Binder side chains at the surface of a Flavobacterium nuclear transport factor 2 family protein

The target is a nuclear transport factor 2 family protein from Flavobacterium.

Target sequence: MKIKTVCADKMILQSISESSVKGNKLSNESAAEFYKSIATIPSTMKFQEKILSYNIQIDGTMAHVWTPYEFYLNDKLSHTGVNTFTLFKEKDSWKIIYLIDTRRK

Starting antibody Fv, each chain numbered sequentially as shown: VH: QVQLVQSGGGVVQPRRSLRLSCAASGFTFSSFSMHWVRQAPGKGLEWVAVIKSDGGSTYYADSVKGRFTVSRDNSKNTLYLQMNSLRAEDTSVYYCAREPGGYSFRLWPLNFIATWGQGTLVTVSS VL: QPVLTQPPSASGSPGQRVTISCSGSSSFDDWYYINWYQQLPGTAPKLLIYSDSFRPSGVPDRFSGSKSGTSASLAISGLQSEDEAVYYCAATDGPFEPTTVFGGGTKLTVL

Predicted complex (target, then binder):
């Protein structure tokens, strides 16, 4: 899986989960824990993220990307939200240094 | 090939302590979140505790919070449950169990108990 | 924590199809995924279904899971005598907390 090649070594990863029953929660996750979990996805489980649009702002070697999305598990809508990425241009490639998303049902 | 071999059970008096062990083999132990689940004789399954792969994040059922401590030694591929202030209602078969990976808030559909050890009986009686 | 309610027993004859229900309390929402476990007499539980409807390798396709709203079902088609066991549903608290709750279990008798 090539996700590590587009992410910085010390990428900060957060998620905001919204629930009318349980309230809102900010979760922190290390990049290492995320990579380990990706490595265990069964081949029969289909995760699909549909990006609805991109808004990109660039200032020199920094970029910010805002992407509304829909997330599907095995072709059934699971949740929606927005990803926000902060990227840094390292030599010839852009690396994600910060990712936070919102997610709601 | 995945194996979870449990030890440390037995008969113990109320208010005493006991430590359970769960030896892991056939997988990279340090990459997986681990659980304890118990079953009182003739009763259903009751979740007890979880420890994430990093060893620092632990969560407990209310029935054991403050009395039980889950821990792991990744260098020995071993999961532990320290049970203090034991009560008669703690009498159960205790299972260690493994998730399919490290716990992830982003991939939470994969955060489930997958592989189980053989169980070890703890009897708390005077 | 949600409460998962299962019927205490179910029965069927060999070759028939049986379903076992699992209902969540009012605190149970769409974030929870349901897993199913089989416990044969005198043995440790075994995973049958994860994430509502997925079968792990080695589980026959006559076992199937489904979920609609706050209710989940385990279906067993082509019932066999070795399917006599206790079946548990379980839920993990989605992306909020890594805690788990089990249903009370359903004892399946094969007649």
């Amino acid at each position: 899986m090539k996700i590590k090649t587009v992410c910085a070594d010390k990428m900060i990863l957060q998620s905001i989960s919204e629930s009318s029953v349980k309230g809102n929660k900010l979760s922190n996750e290390s990049a290492a824990e995320f990579y380990k979990s990706i490595a265990t996805i069964p081949s029969t489980m289909k995760f699909q993220e549909k990006i609805l649009s991109y808004n990109i702002q660039i200032d020199g070697t920094m970029a910010h990307v805002w992407t509304p999305y829909e997330f599907y598990l095995n072709d059934k809508l699971s949740h929606t939200g927005v990803n926000t990425f902060t990227l840094f241009k390292e030599k010839d490639s852009w690396k994600i240094i910060y990712l936070i998303d919102t997610r709601r049902k | 090939q995945v194996q979870l071999v449990q030890s440390g059970g037995g008969v113990v008096q109320p208010r005493r302590s006991l430590r359970l062990s769960c030896a892991a083999s056939g997988f990279t132990f340090s990459s997986f979140s681990m659980h304890w689940v118990r079953q009182a004789p003739g009763k259903g399954l009751e979740w007890v505790a979880v420890i994430k792969s990093d060893g620092g994040s632990t969560y407990y059922a209310d029935s054991v919070k403050g009395r039980f401590t889950v821990s792991r030694d990744n260098s020995k591929n071993t999961l532990y449950l320290q049970m203090n202030s034991l009560r008669a209602e703690d009498t159960s078969v205790y299972y260690c169990a493994r998730e399919p990976g490290g716990y992830s808030f982003r991939l939470w559909p994969l955060n489930f108990i997958a592989t189980w050890g053989q169980g070890t009986l703890v009897t708390v009686s005077s | 924590q949600p409460v998962l309610t299962q019927p205490p027993s179910a029965s069927g004859s060999p070759g028939q199809r049986v379903t076992i229900s699992c209902s969540g309390s009012s605190s149970f929402d769409d974030w929870y995924y349901i897993n199913w476990y089989q416990q044969l007499p005198g043995t440790a539980p075994k995973l049958l279904i994860y994430s509502d409807s997925f079968r792990p390798s080695g589980v026959p396709d006559r076992f199937s899971g489904s979920k609609s709203g706050t209710s989940a079902s385990l279906a067993i088609s082509g019932l066999q005598s070795e399917d006599e066991a206790v079946y548990y549903c379980a839920a993990t608290d989605g992306p909020f907390e890594p805690t788990t709750v089990f249903g009370g279990g359903t004892k399946l008798t094969v007649l």

All structures and binding outcomes described here are computed by models, not measured, and none should be taken as an experimental result.

The first variant carries four changes: heavy-chain D54N, G101S and L110I, and light-chain F54H. In the starting design, the baseline, heavy-chain Asp54 sits in CDR-H2 close to the like-charged target Glu33. In CDR-H3, Gly101 only grazes target Thr40, while Leu110 packs against Ile41, Pro42 and Met45. Light-chain Phe54, in CDR-L2, covers Met45 and Asn74. Binding was evaluated for this combination, which is predicted neither to help nor to hurt, so the baseline stays. Asn54 now hydrogen-bonds to Glu33 and Ser101 packs on Thr40, but Ile110 gives up Ile41 and Pro42 for Leu73, and His54 keeps only Asn74. The small gains and losses plausibly cancel.

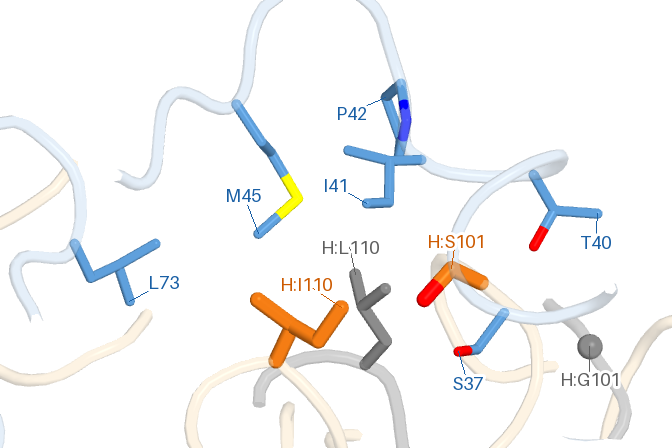
Heavy-chain L110I and G101S, with the old side chains in gray, the new ones in orange and target residues, including Thr40, Met45 and Leu73, in blue. Throughout, dashed lines are the polar contacts of just the one model drawn; the text counts only contacts that most of the models share.

The second variant combines heavy-chain D54G, G102R, Y103L and L107Y. Three of these lie in CDR-H3: the backbone of Gly102 hydrogen-bonds to target Ser37, Tyr103 makes slight contact with Glu33 and Ser37, and Leu107 is buried against Ser37, Ile38, Ile41 and Phe47. Taken together, the changes may well make the antibody bind less tightly than the baseline, according to the prediction, and the baseline is kept. Tyr107 reaches only Phe71, Arg102 makes no more than loose contact, and Gly54 touches nothing steadily. Leu103 does gain Phe47. A likely reason is that the larger, more polar tyrosine does not replace leucine in a mostly nonpolar pocket.

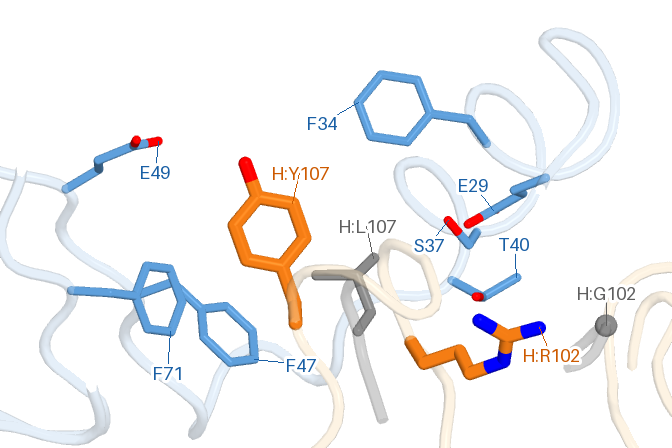
Heavy-chain L107Y and G102R, drawn with target residues including Ser37, Phe47 and Phe71.

Next come heavy-chain K52S and F105T with light-chain Y50T and F54P. Heavy-chain Lys52, in CDR-H2, forms a salt bridge with target Glu33. Phe105, in CDR-H3, packs on Ser27 while its backbone hydrogen-bonds to Glu29 and Arg103. Light-chain Tyr50, a framework residue, and Phe54 both lean on Met45. With these changes introduced, the predicted affinity for the target holds steady, and the baseline does not move. Thr105 keeps both backbone bonds and adds a side-chain hydrogen bond to Glu29, whereas Ser52, Thr50 and Pro54 contribute little. The retained backbone pairing at position 105 may explain why so much lost side-chain contact is tolerated.

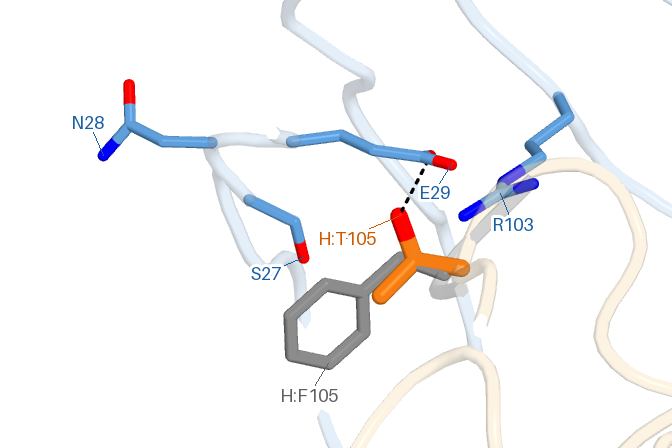
Heavy-chain F105T, drawn with target residues Ser27, Asn28, Glu29 and Arg103.

The fourth variant holds heavy-chain D54N and R106F and light-chain P95E and E97S. Heavy-chain Arg106 is a busy CDR-H3 residue: it packs on target Leu13, Phe34 and Leu99 and forms a salt bridge with Asp101, though it also lies near the like-charged Arg103. In CDR-L3, Pro95 packs on Ser17 and Glu97 is nearly idle beside Lys25. The binding verdict for the set, as computed, is steady, and the baseline remains. Phe106 keeps Phe34 and Leu99 without the salt bridge, and Glu95 gains a salt bridge with Arg103. Phenylalanine's nonpolar ring probably suits Phe34 and Leu99 well enough to offset some of the lost charge pairing.

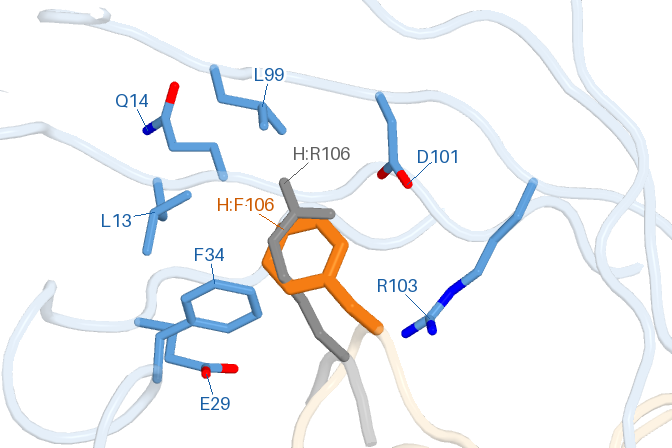
Heavy-chain R106F, drawn with target residues including Phe34, Leu99 and Asp101.

The fifth variant brings heavy-chain G102H and W108D and light-chain D30E and P95N. Gly102 and Pro95 are as described above. Heavy-chain Trp108, in CDR-H3, packs on target His79 and Arg103, and light-chain Asp30, in CDR-L1, lies against Lys105. The annotation for this set reads: probably a much better binder, by prediction. It becomes the new baseline. His102 hydrogen-bonds to Glu33 and packs on Glu33, Lys36 and Ser37. Asp108 forms a salt bridge with Arg103, Glu30 hydrogen-bonds to Ser20, and Asn95 hydrogen-bonds to Ser17 and Arg103. The shared theme appears to be polar and charged side chains meeting polar or oppositely charged partners, though no single change can be credited.

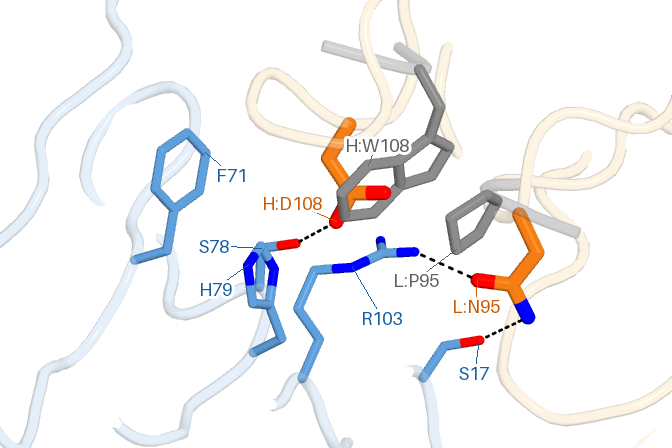
Heavy-chain W108D and light-chain P95N, drawn with target residues including Ser17, His79 and Arg103.

On this new baseline, heavy-chain R106I and P109Y are combined with light-chain F28Y and N95Y. Heavy-chain Arg106 now forms salt bridges with target Glu49 and Asp101 and packs on Phe34 and Leu99. Pro109, also in CDR-H3, packs on Leu73, and light-chain Phe28, in CDR-L1, grazes Val21. Together the changes likely make the binder much looser than the baseline, on the model's estimate, so they are dropped. Ile106 loses both salt bridges and Leu99. Tyr109 gains Met45 and Phe71, while Tyr95 loses the hydrogen bonds to Ser17 and Arg103. Isoleucine offers neither the charge of arginine nor the broad ring of phenylalanine, which may be part of the cause.

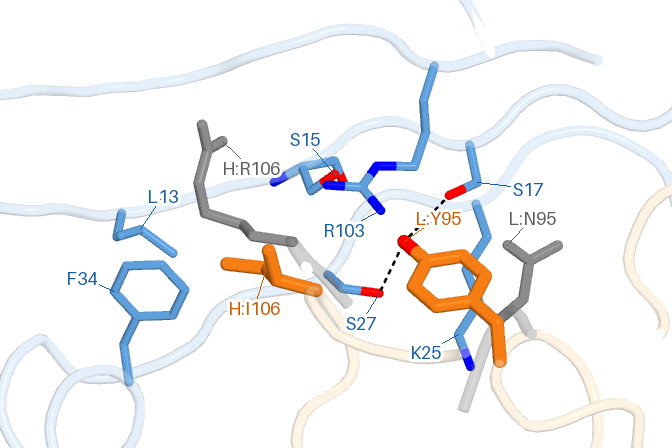
Heavy-chain R106I and light-chain N95Y, drawn with target residues including Ser17, Lys25 and Phe34.

The seventh variant contains heavy-chain S53W, S104R and L110W and light-chain D93N. Heavy-chain Ser53, in CDR-H2, brushes target Glu33 and Lys36. Ser104, in CDR-H3, hydrogen-bonds to Glu29, and Leu110 packs on Pro42, Met45 and Phe47. Light-chain Asp93, in CDR-L3, forms a salt bridge with Lys22. Binding was evaluated for the set, which is predicted to hurt, and the baseline stands. Trp53 packs on Lys36, Arg104 on Glu29, and Trp110 on Ile41, Met45 and Leu73, but Asn93 finds no steady partner. Losing the negative charge opposite Lys22 is one likely contributor.

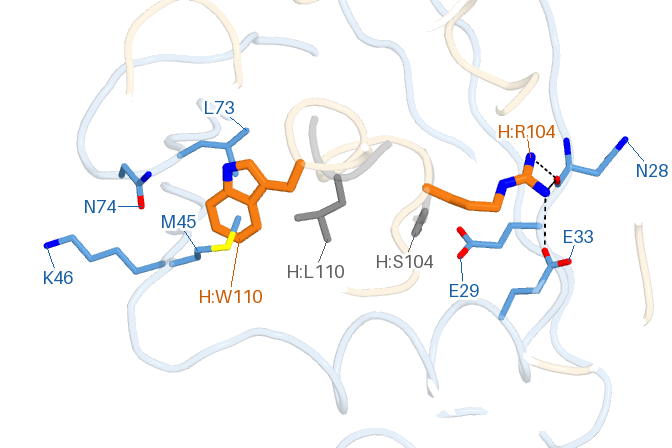
Heavy-chain L110W and S104R, drawn with target residues including Glu29, Met45 and Leu73.

The next variant joins heavy-chain D54Q, S104I and R106A with light-chain S27F. In the baseline, Asp54 has no steady target contact, Ser104 and Arg106 hold the bonds already described, and light-chain Ser27, in CDR-L1, lies loosely near target Val21 and Lys22. Taken together, these changes may well leave the antibody binding far less tightly than the baseline, by the model's reckoning, and the baseline is unchanged. Gln54 packs on Ala32, Glu33 and Lys36, but His102 loses its contacts with Glu33 and Lys36. Ile104 turns to Phe34, and Ala106 makes only fleeting contacts. Alanine is probably too small and too neutral to fill arginine's role.

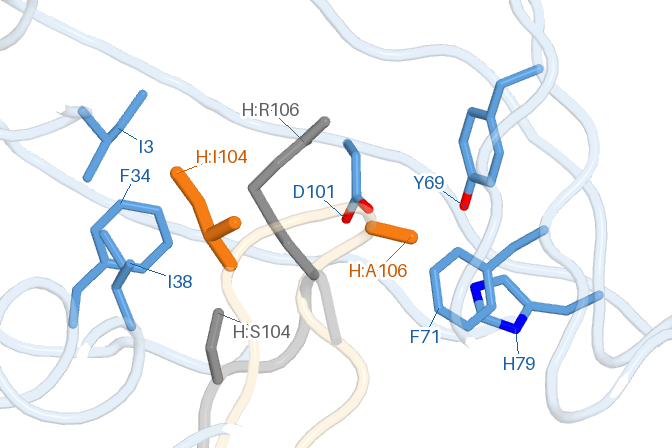
Heavy-chain R106A and S104I, with the old binder laid onto the new pose and target residues including Phe34, His79 and Asp101.

Heavy-chain S31G, G101D and F105L are then tried with light-chain Y32S. Heavy-chain Ser31, in CDR-H1, packs on target Lys36. Phe105 now covers a strip from Gln14 and Ser15 to Ser27, Asn28 and Glu29, and light-chain Tyr32, in CDR-L1, hydrogen-bonds to Lys22. With the set introduced, the predicted affinity falls sharply, and the baseline is retained. Leu105 keeps most of the strip and both backbone bonds, so that position offers little explanation. Ser32 makes no steady contact, and heavy-chain Phe32 and His102 lose contacts with Thr40. The missing hydrogen bond to Lys22 may contribute, but the contacts do not clearly account for the size of the fall.

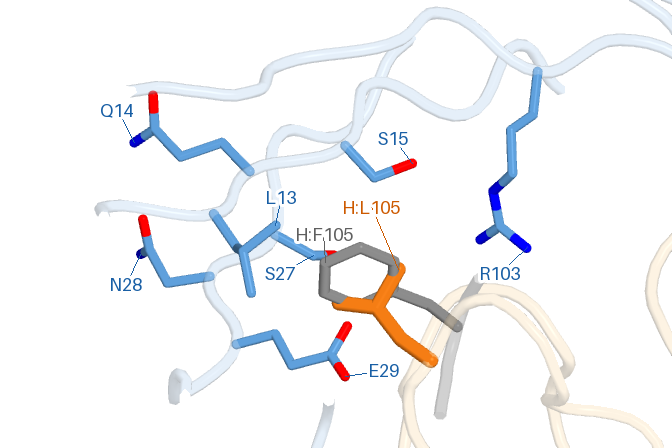
Heavy-chain F105L, drawn with target residues including Ser15, Ser27, Glu29 and Arg103.

The tenth variant has heavy-chain Y103W and R106I and light-chain S51L and F54L. Heavy-chain Tyr103 only skims target Glu29, while Arg106 keeps its two salt bridges. In CDR-L2, Ser51 touches Leu73 lightly and Phe54 packs on Leu73, Asn74 and Lys76. The binding verdict is markedly worsened, as predicted, and the baseline remains. Trp103 contacts nothing steadily, Ile106 retains Phe34 but not Leu99, and Leu54 keeps only Asn74, although Leu51 gains Leu73. Loss of charge opposite Glu49 and Asp101 is a plausible part of the reason.

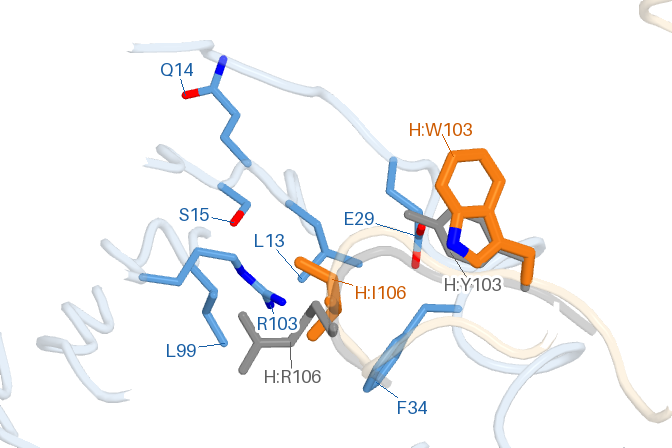
Heavy-chain R106I and Y103W, drawn with target residues including Glu29, Phe34 and Leu99.

Heavy-chain S104P, L107N and F112G follow, with light-chain D29E. Ser104 hydrogen-bonds to target Glu29, Leu107 fills the pocket of Ser37, Ile38, Ile41 and Phe47, and Phe112, also in CDR-H3, grazes Met45. Light-chain Asp29, in CDR-L1, hydrogen-bonds to Ser19 and packs on Val21 and Lys22. The annotation is: probably a far worse binder, in the model's judgment, so the baseline is kept. The model does not settle on a trustworthy placement for this variant, so no new contacts can be described. Polar asparagine in place of buried leucine is one possible cause.

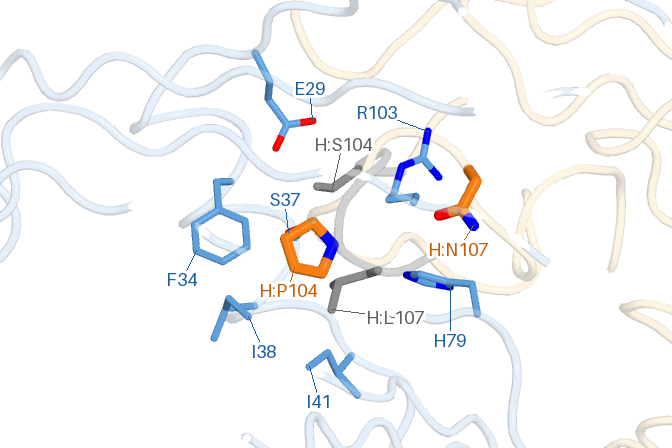
Heavy-chain L107N and S104P, with the variant laid onto the earlier design's pose and target residues including Glu29, Ser37 and Ile38.

The twelfth variant consists of heavy-chain S31Y, F105I, R106F and P109F. Before the changes, Ser31 packs on target Lys36, Phe105 covers the strip from Gln14 to Glu29, Arg106 pairs with Glu49 and Asp101, and Pro109 packs on Leu73. The set likely makes the binder tighter than the baseline, by prediction, and becomes the new baseline. Tyr31 adds Thr40, and Ile105 keeps most of the strip and both backbone bonds. Phe106 spreads over Leu13, Gln14, Ser15, Phe34, Leu99 and Asp101, while Phe109 reaches Ile41, Met45, Phe71 and Leu73. Greater nonpolar and aromatic coverage probably outweighs the lost salt bridges, but the four effects cannot be separated.

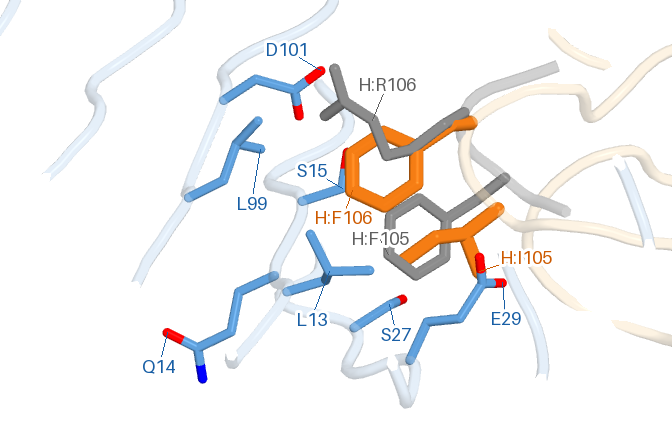
Heavy-chain R106F and F105I, drawn with target residues including Leu13, Ser27, Leu99 and Asp101.

Heavy-chain F32S is next combined with light-chain Y33E, N95Y and F96Q. Heavy-chain Phe32, in CDR-H1, packs on target Thr40. Light-chain Tyr33 packs on and hydrogen-bonds to Lys105, Asn95 bonds to Ser17 and Lys25, and Phe96 packs on Lys25. Binding was evaluated for this set, which is expected to hurt, and the baseline is unaltered. Ser32 loses Thr40, Glu33 and Gln96 make only weak contact, and Tyr95 packs on Ser17 and Lys25 without the side-chain hydrogen bond. The lost aromatic surface of Phe32 may be one factor.

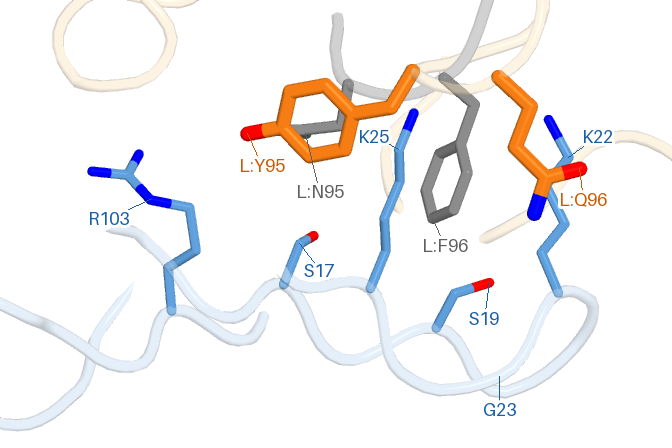
Light-chain N95Y and F96Q, drawn with target residues including Ser17, Lys22 and Lys25.

The following variant contains heavy-chain Y31P, S104A and D108E and light-chain F96Y. Tyr31 packs on target Lys36 and Thr40, Ser104 bonds to Glu29, Asp108 pairs with Arg103, and light-chain Phe96 lies on Lys25. Taken together, the changes may well weaken binding greatly relative to the baseline, in the computed ranking, and are not carried forward. Glu108 preserves the salt bridge and Tyr96 adds Lys22, but Pro31 has no steady contact and Ala104 only grazes Glu29. Alanine has no hydroxyl with which to hydrogen-bond to Glu29, a likely part of the loss.

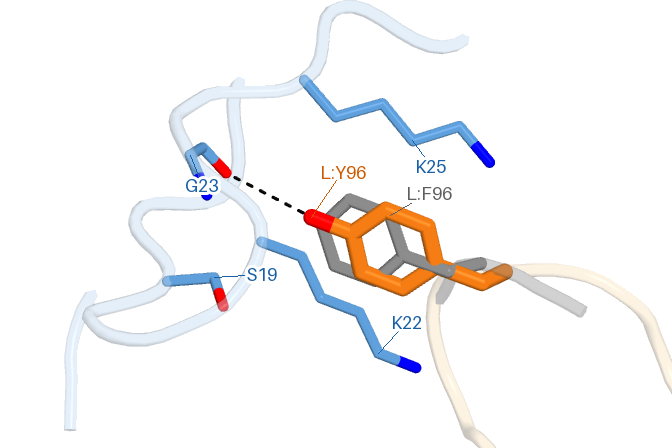
Light-chain F96Y, drawn with target residues Ser19, Lys22, Gly23 and Lys25.

Heavy-chain E99A, I105F and F109P are tried with light-chain E30D. Heavy-chain Glu99, in CDR-H3, has no steady target contact. Ile105 and Phe109 make the broad contacts noted earlier, and light-chain Glu30 packs on target Ser19 and Lys105 and hydrogen-bonds to Ser20. With these changes, the predicted affinity falls sharply, and the baseline holds. Phe105 packs only on Ser27 and loses its backbone bond to Arg103, Pro109 gives up Ile41 and Phe71, and Asp30 merely brushes its neighbors. Aspartate's shorter side chain may not reach Ser20 as glutamate does.

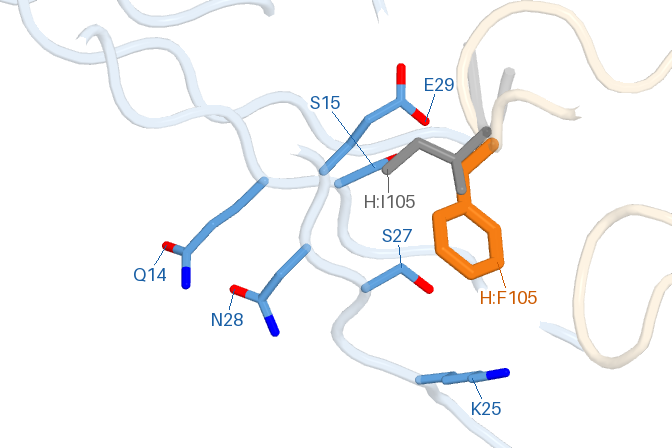
Heavy-chain I105F, drawn with target residues including Ser15, Ser27, Asn28 and Glu29.

The sixteenth variant holds heavy-chain P100Y and S104G and light-chain D29E and N95L. Heavy-chain Pro100, in CDR-H3, packs on target Met45, and Ser104 bonds to Glu29. Light-chain Asp29 bonds to Ser19, and Asn95 to Ser17 and Lys25. The binding verdict is strongly worsened, by prediction, and the baseline stays. Tyr100 moves to Pro42, Gly104 only skims Glu29, Glu29 of the light chain finds no steady contact, and Leu95 retains just the backbone bond to Lys25. Losing several polar side-chain bonds at once probably matters.

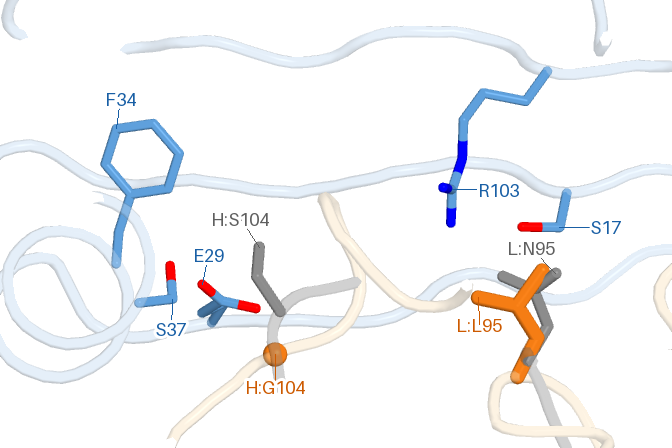
Light-chain N95L and heavy-chain S104G, drawn with target residues including Ser17, Glu29 and Ser37.

The best design overall is therefore the twelfth variant, which is predicted to bind far more tightly than the starting antibody.

Final design: VH: QVQLVQSGGGVVQPRRSLRLSCAASGFTFSYFSMHWVRQAPGKGLEWVAVIKSDGGSTYYADSVKGRFTVSRDNSKNTLYLQMNSLRAEDTSVYYCAREPGHYSIFLDFLNFIATWGQGTLVTVSS VL: QPVLTQPPSASGSPGQRVTISCSGSSSFDEWYYINWYQQLPGTAPKLLIYSDSFRPSGVPDRFSGSKSGTSASLAISGLQSEDEAVYYCAATDGNFEPTTVFGGGTKLTVL

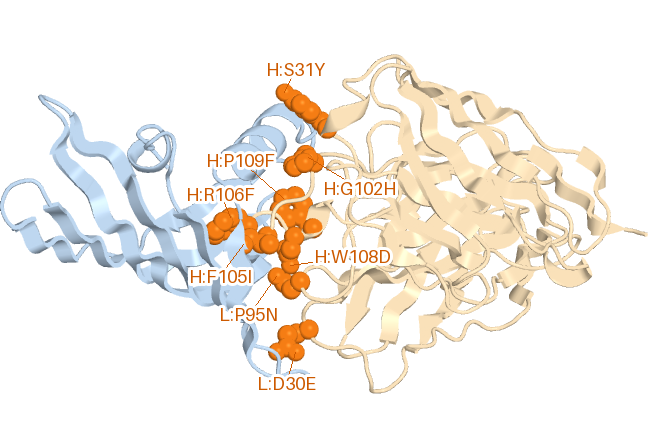
The whole final complex, with the target in pale blue, the binder in pale orange and the side chains that differ from the start as orange spheres.

The predictions favor a binder whose heavy-chain CDR-H3 carries the center of the interface. Position 106 should present a broad phenylalanine to target Phe34 and Leu99; arginine, paired with acidic residues, also serves, whereas isoleucine and alanine appear only in much weaker variants. Position 107 favors leucine over tyrosine or asparagine, and position 109 does best with phenylalanine. At position 105, isoleucine belongs to the best design, but threonine is tolerated in the starting antibody, so the preference is uncertain. Serine at 104 is worth keeping for its bond to Glu29: all five replacements sit in weaker variants. Histidine at 102 and aspartate at 108 suit the charged surface around Glu33 and Arg103, and tyrosine at 31 supports them from CDR-H1.

The light chain should offer small polar or acidic groups: Asp29 for Ser19, Glu30 for Ser20, Asp93 for Lys22 and Asn95 for Ser17. Lengthening Asp29, shortening Glu30, neutralizing Asp93, or placing tyrosine or leucine at 95 is best avoided. Because every variant combines several changes, these preferences remain inferences about each position, not isolated effects.